The target was the phosphocarrier protein HPr.

Target sequence: MCQTVHCAVKGRLVGFRFILDGSDCIMTQEVVTIENKTGIHARPASIFVQTATKFKSKIQLKAKGKTVDAKSILMIMSLGLVKGTEITILADGPDEADAVKALKDLVDSKFGEE

Starting antibody Fv, with each chain numbered sequentially: VH: QVQLVQSGAEVKKPGASVKVSCKASGYNFKYREINWMRQAPGQGLEWMGWIYPVVDLTTYADKFQGRVTFTLDTSISTAYMELSRLRSDDTAVYYCARDGSISTNPAVDKWGQGTLVTVSS VL: DVVMTQSPLSLPVTLGQPASISCRSSQSLLDDDDNNLLHWYLQKPGQSPQLLIYLASKRAWGVPDRFSGSGSGTDFTLKISRVEAEDVGVYYCMQNLDLRATFGQGTKLEIK

A model of the two together, with the target as the first chain:
Amino acid sequence: MCQTVHCAVKGRLVGFRFILDGSDCIMTQEVVTIENKTGIHARPASIFVQTATKFKSKIQLKAKGKTVDAKSILMIMSLGLVKGTEITILADGPDEADAVKALKDLVDSKFGEE
Amino acid sequence: QVQLVQSGAEVKKPGASVKVSCKASGYNFKYREINWMRQAPGQGLEWMGWIYPVVDLTTYADKFQGRVTFTLDTSISTAYMELSRLRSDDTAVYYCARDGSISTNPAVDKWGQGTLVTVSS
Amino acid sequence: DVVMTQSPLSLPVTLGQPASISCRSSQSLLDDDDNNLLHWYLQKPGQSPQLLIYLASKRAWGVPDRFSGSGSGTDFTLKISRVEAEDVGVYYCMQNLDLRATFGQGTKLEIK
Repeated sequence: MCQTVHCAVKGRLVGFRFILDGSDCIMTQEVVTIENKTGIHARPASIFVQTATKFKSKIQLKAKGKTVDAKSILMIMSLGLVKGTEITILADGPDEADAVKALKDLVDSKFGEE
Repeated sequence: QVQLVQSGAEVKKPGASVKVSCKASGYNFKYREINWMRQAPGQGLEWMGWIYPVVDLTTYADKFQGRVTFTLDTSISTAYMELSRLRSDDTAVYYCARDGSISTNPAVDKWGQGTLVTVSS
Repeated sequence: DVVMTQSPLSLPVTLGQPASISCRSSQSLLDDDDNNLLHWYLQKPGQSPQLLIYLASKRAWGVPDRFSGSGSGTDFTLKISRVEAEDVGVYYCMQNLDLRATFGQGTKLEIK
């Protein structure tokens, strides 16, 4: 399930719309658990980073109390993302919803591992 | 049983485009890469690129960048390769192939039967 | 691009004798897990290529144990301990490190 996280701003609901005081800052995030046997390193990490790089949004991955740039192979590898690790994918930008969905779908597919 | 069935042979003139289809069955199409290769008559294999259906991620070999486009129709488990501005040296058999697994068997392991494309004036 | 160089390009072999094919890459094919992203294929006359060996040394399903692969980094070898008539065809090495692939030129194995 994709979750949308609004920036910490004051807002109000008007009809079917949510109106934010100040800047309109909408950030999309999704929580997913790594289920592939090898985790996110080597080829899975390369595919993850290249997928993230398709999008204009700023994308971060949060795991193990750290938040890193999801477009950086070095930062992704530094997290030691193994099977069973819960990660949060955060995107902020014009294609943030598409970015989060793509990366979640990739992890949920187990990178084609059984 | 895993099967990749390609569209039939084509004859094209220089400057035209060709679109080869590759219909997959026997596995979850969304979760495996599709690679495209070609082989000119009497020549070796040449990798053209791949597409990963889960996220519509493409990588094209530098030689084909700007002339080749990979697309998908996931509703019928079919991949497409379109090559534009054809030249006579694009005459070749074109293959689609899927990988075994991204991390445990990243080699292409199941190949289509090939599609002959002949480019002649 | 990573350049893959095979030798020999033509390999006539007597039935029942061993055969050896070399593949050298222009850069290391080791990934971060110490796997060699190097694979071997056989294309029999008139057929699509078929996978023989993946990750340098692992036999694909159904491949006879007379086929073996070895090597690491930049130098790789495919060996056939006893060549049979069905082994005739063109052998290719292929690397796909960094999500990009290249093939060697091919080695044509023939029975003399």

All structures and binding effects described here were predicted by computation, not measured.

## Candidate 1: VH Y31H and S101V

The predicted effect of VH Y31H with VH S101V on binding was favorable. In CDR-H1, the tyrosine had rested against target S109, whereas the histidine met target G112. In CDR-H3, the serine had only grazed target G112 and E113, while the larger valine packed against E113. VH I102 lost a backbone hydrogen bond to target R43. Neither mutation could be credited alone, and both entered the baseline, the best design so far.

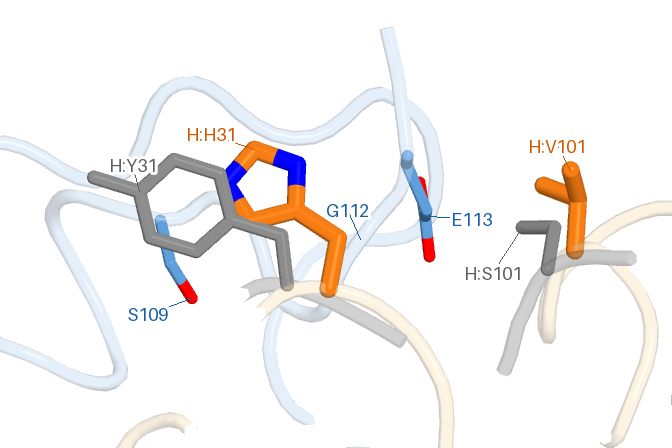
VH Y31H and S101V near target S109, G112 and E113, with old side chains gray, new ones orange and target residues blue. Throughout, dashed lines are the polar contacts of just the one model drawn; the discussion ignores those that don't recur across predictions.

## Candidate 2: VH P106L

For the VH P106L variant, predicted binding deteriorated sharply. This CDR-H3 proline had lain against target R43, and the variant could not be placed reliably on HPr. Proline restricts the backbone, so it may have held the loop in shape. The baseline stood.

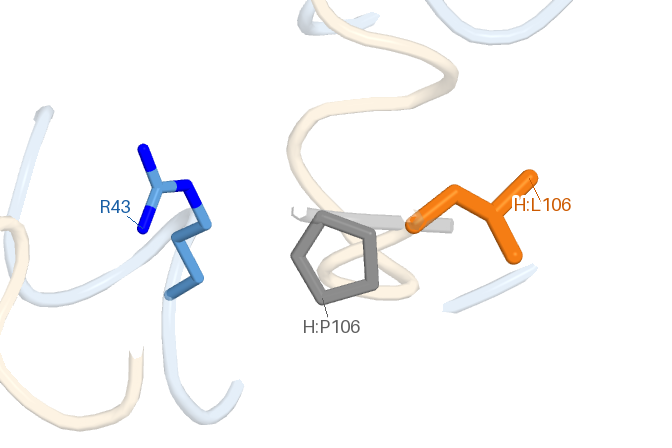
VH P106L beside target R43.

## Candidate 3: VH L57F

In summary, VH L57F was a large predicted setback and was dropped. The CDR-H2 leucine had contacted Q50 and K54 on a target helix, but phenylalanine gave no dependable model of the complex. Both side chains are hydrophobic, which suggested that size and shape mattered here.

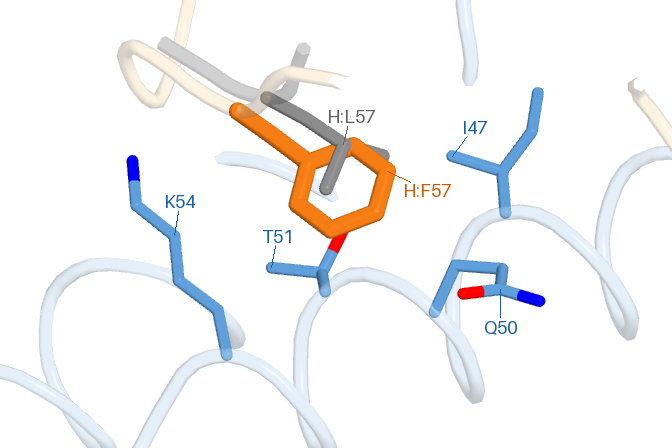
VH L57F with target I47, Q50, T51 and K54.

## Candidate 4: VH D56N

In the presence of VH D56N, modelled binding appeared essentially unaffected. Aspartate and asparagine at this CDR-H2 position both made a backbone hydrogen bond to target K54, so the negative charge probably added little. The baseline kept its aspartate.

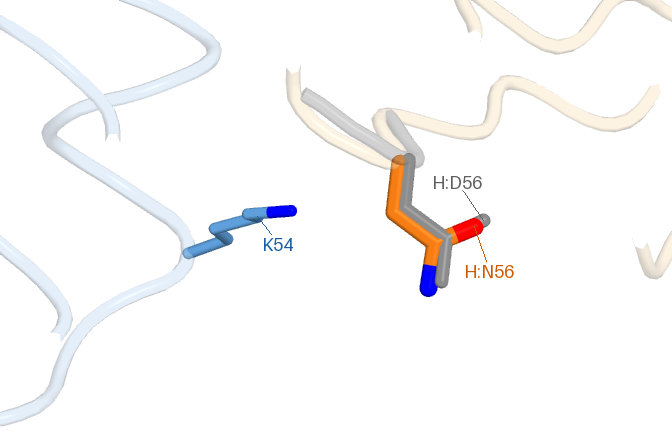
VH D56N beside target K54.

## Candidate 5: VH S103D

Carrying VH S103D, the Fv was predicted to be a weaker binder than the baseline. The CDR-H3 serine had touched target T38 and E113. Aspartate retained only E113, bringing two negative charges together.

New contacts formed with target G112 and E114, but VH H31 left target G112, and both VH P106 and VL N96 lost hold of target R43. Charge repulsion may have shifted the interface. The serine stayed.

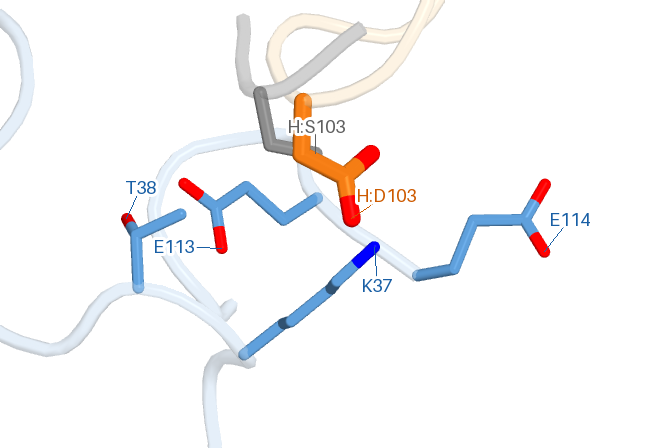
VH S103D among target K37, T38, E113 and E114.

## Candidate 6: VH H31L and I102S

The computed effect of VH H31L with VH I102S was strongly detrimental. The histidine had contacted target G112, and the CDR-H3 isoleucine had packed against target R43 and P44. No trustworthy arrangement emerged for the variant. Losing the isoleucine's hydrophobic bulk was a plausible cause, though the mutations were not separated. Neither was kept.

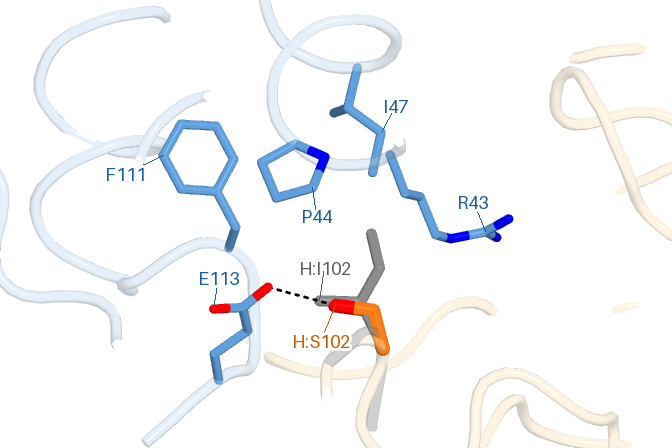
VH I102S with target R43, P44, I47, F111 and E113.

## Candidate 7: VH Y52P and VL D98N

For the variant with VH Y52P and VL D98N, predicted binding deteriorated greatly. The CDR-H2 tyrosine had covered the hydrophobic target residues I47 and L106, while the CDR-L3 aspartate had merely brushed target Q50. The new complex was too uncertain to interpret. Proline may have removed useful packing and distorted the loop, but a contribution from VL could not be excluded. Both mutations were discarded.

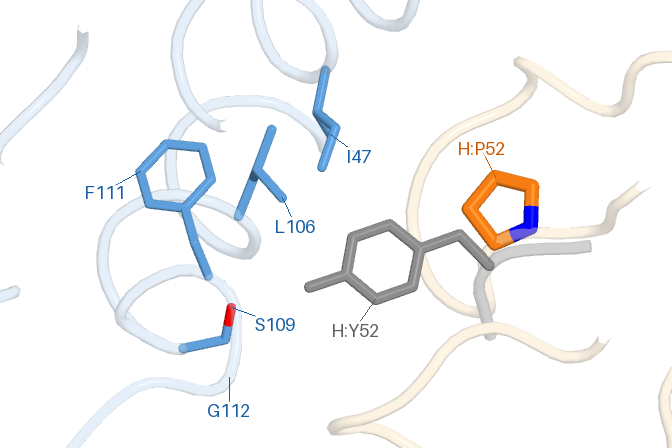
VH Y52P, overlaid on the baseline pose, with target I47, L106, S109, F111 and G112.

## Candidate 8: VL D32Y

In summary, VL D32Y was a predicted improvement. The CDR-L1 aspartate had contacted only target M77, whereas tyrosine reached target I73 and L74 as well. An aromatic ring probably suited this hydrophobic patch better than a carboxylate, which is costly to remove from water. Although VH L57 lost contact with target K54, this candidate became the baseline.

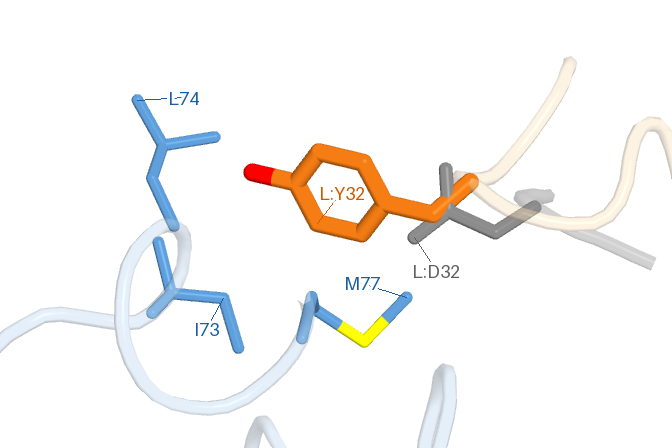
VL D32Y with target I73, L74 and M77.

## Candidate 9: VH R32Q

In the presence of VH R32Q, modelled binding appeared diminished. This CDR-H1 arginine had formed a salt bridge with target E114 in the starting design, but in the baseline it only skimmed target G112. Glutamine made similarly faint contact with target R43.

The cost seemed indirect: VH W50 parted from target I47, VH S103 from target P44, and VL D33 lost its hydrogen bond to target H41. The arginine was retained.

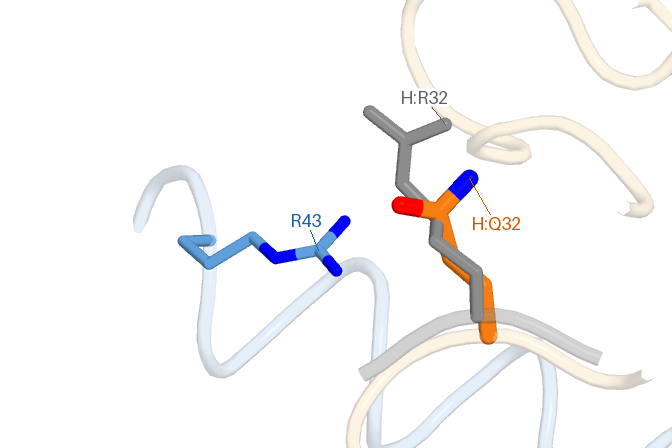
VH R32Q near target R43, with the baseline binder overlaid on the new pose.

## Candidate 10: VH L57D and VL D33S

Carrying VH L57D and VL D33S, the Fv was expected to bind much more weakly than the baseline. The leucine had leaned on target Q50 and T51. The CDR-L1 aspartate had sat against target H41 and A42, hydrogen-bonding to the histidine. The variant had no convincing placement. Putting a charge at a packing site, losing the hydrogen bond, or both could have been responsible. The baseline was unchanged.

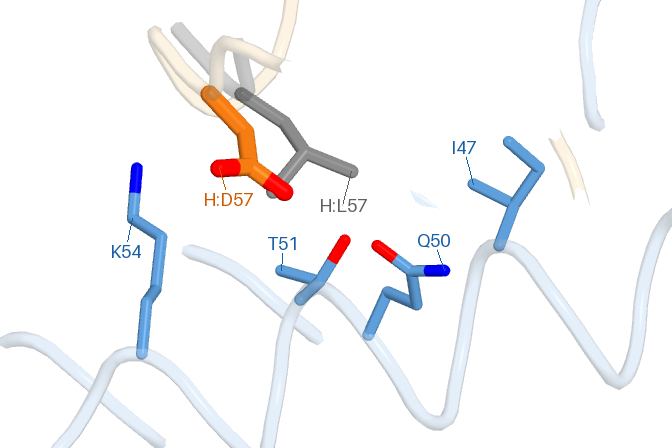
VH L57D, overlaid on the baseline pose, with target I47, Q50, T51 and K54.

## Candidate 11: VH H31S and VL N96E

The predicted effect of VH H31S with VL N96E was severely detrimental. The histidine had met target G112, and the CDR-L3 asparagine had made a backbone hydrogen bond to target R43. A glutamate near arginine might have seemed attractive, but no reliable complex emerged to show a pairing. The loss could not be assigned to either mutation, and neither was carried forward.

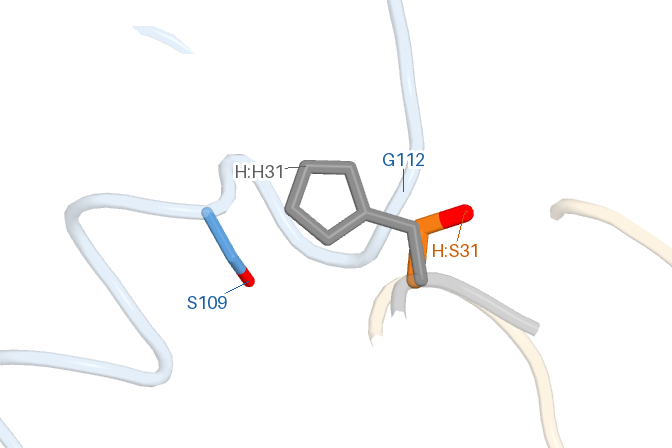
VH H31S, overlaid on the baseline pose, with target S109 and G112.

## Candidate 12: VL L37F

For the VL L37F variant, computed binding deteriorated steeply. The CDR-L1 leucine had scarcely reached target R43, and phenylalanine left the binding geometry unresolved. So faint a contact did not explain the loss, although the ring might have crowded neighboring loops. The leucine remained.

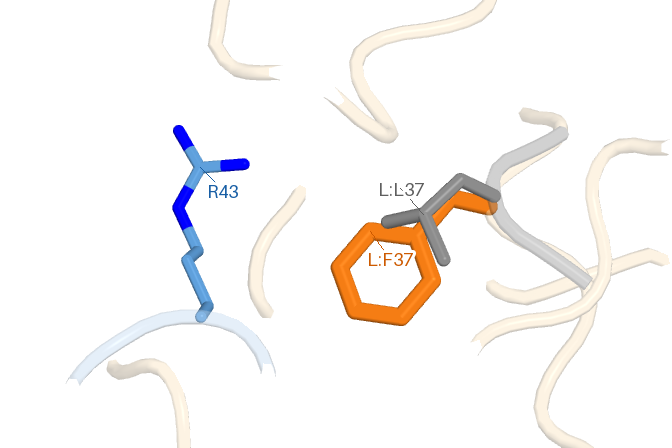
VL L37F beside target R43.

## Candidate 13: VH E33L

In summary, VH E33L was a large predicted improvement and joined the baseline. This CDR-H1 glutamate had originally formed a salt bridge with target R43, but by now it only grazed target I47. Leucine itself made no consistent contact with HPr.

Elsewhere, VH I102 regained its backbone hydrogen bond to target R43, and VL L37 settled against the same arginine. Contacts lapsed between VH V54 and target S109, VL Y32 and target I73, and VL L99 and target Q50. Removing a charge that had lost its partner may have let the loops fit better around R43.

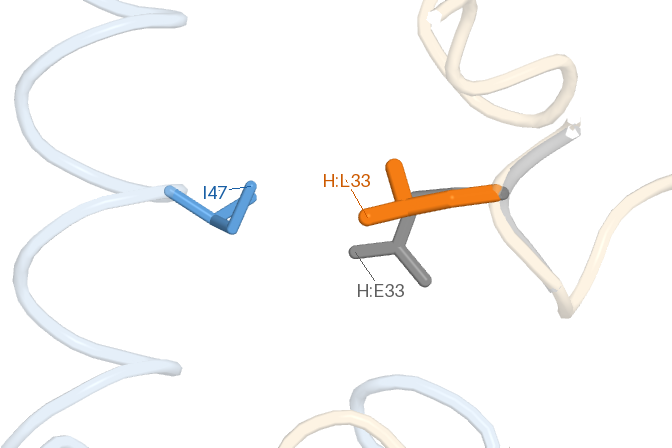
VH E33L near target I47.

## Candidate 14: VH W50L

In the presence of VH W50L, predicted binding appeared diminished. The CDR-H2 tryptophan had pressed against target I47, whereas the smaller leucine had no lasting contact with HPr. VL L99 also lost target R43. VH D99 gained a salt bridge to that arginine, and VH V54 and VL Y32 recovered target S109 and I73, respectively, but these gains apparently did not compensate. The tryptophan was kept.

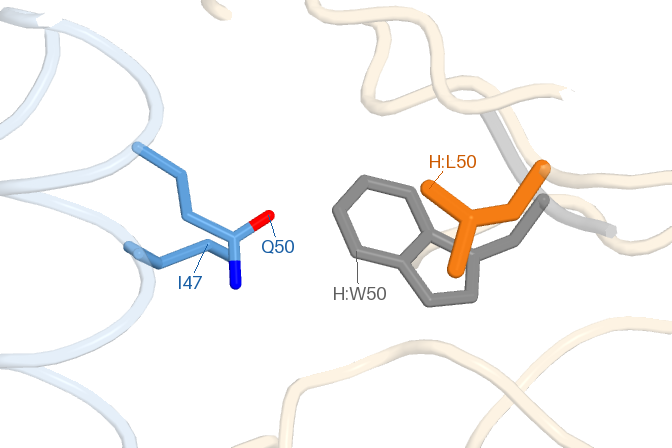
VH W50L with target I47 and Q50.

## The resulting design

Candidate 13 was the best overall, combining VH Y31H, E33L and S101V with VL D32Y. It was predicted to bind far better than the starting Fv, and its interface was modelled with confidence.

Final sequence: VH: QVQLVQSGAEVKKPGASVKVSCKASGYNFKHRLINWMRQAPGQGLEWMGWIYPVVDLTTYADKFQGRVTFTLDTSISTAYMELSRLRSDDTAVYYCARDGVISTNPAVDKWGQGTLVTVSS VL: DVVMTQSPLSLPVTLGQPASISCRSSQSLLDYDDNNLLHWYLQKPGQSPQLLIYLASKRAWGVPDRFSGSGSGTDFTLKISRVEAEDVGVYYCMQNLDLRATFGQGTKLEIK

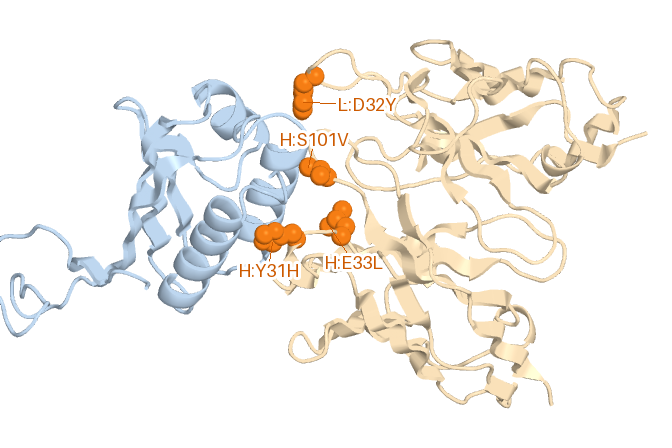
The final complex, with HPr pale blue, the Fv pale orange and side chains that differ from the start as orange spheres.

## What HPr wanted from a binder

The predictions favored surrounding target R43 with packing from VH P106, VL L37 and VL L99, plus backbone hydrogen bonds involving VH I102 and VL N96. They favored aromatic residues at VH 50 and 52 against target I47, and at VL 32 against target M77. Aliphatic VH V54, V55 and L57 lined the target helices. Valine at VH 101 and a small, neutral serine at VH 103 met target E113, while VL D33 hydrogen-bonded to target H41. Despite little direct contact, arginine was preferred to glutamine at VH 32, and leucine to glutamate at VH 33.

The predictions argued against an acidic residue at VH 103, phenylalanine at VH 57 or VL 37, and leucine in place of VH P106 or W50. Overall, they favored close, well-shaped packing over simply placing opposite charges near R43.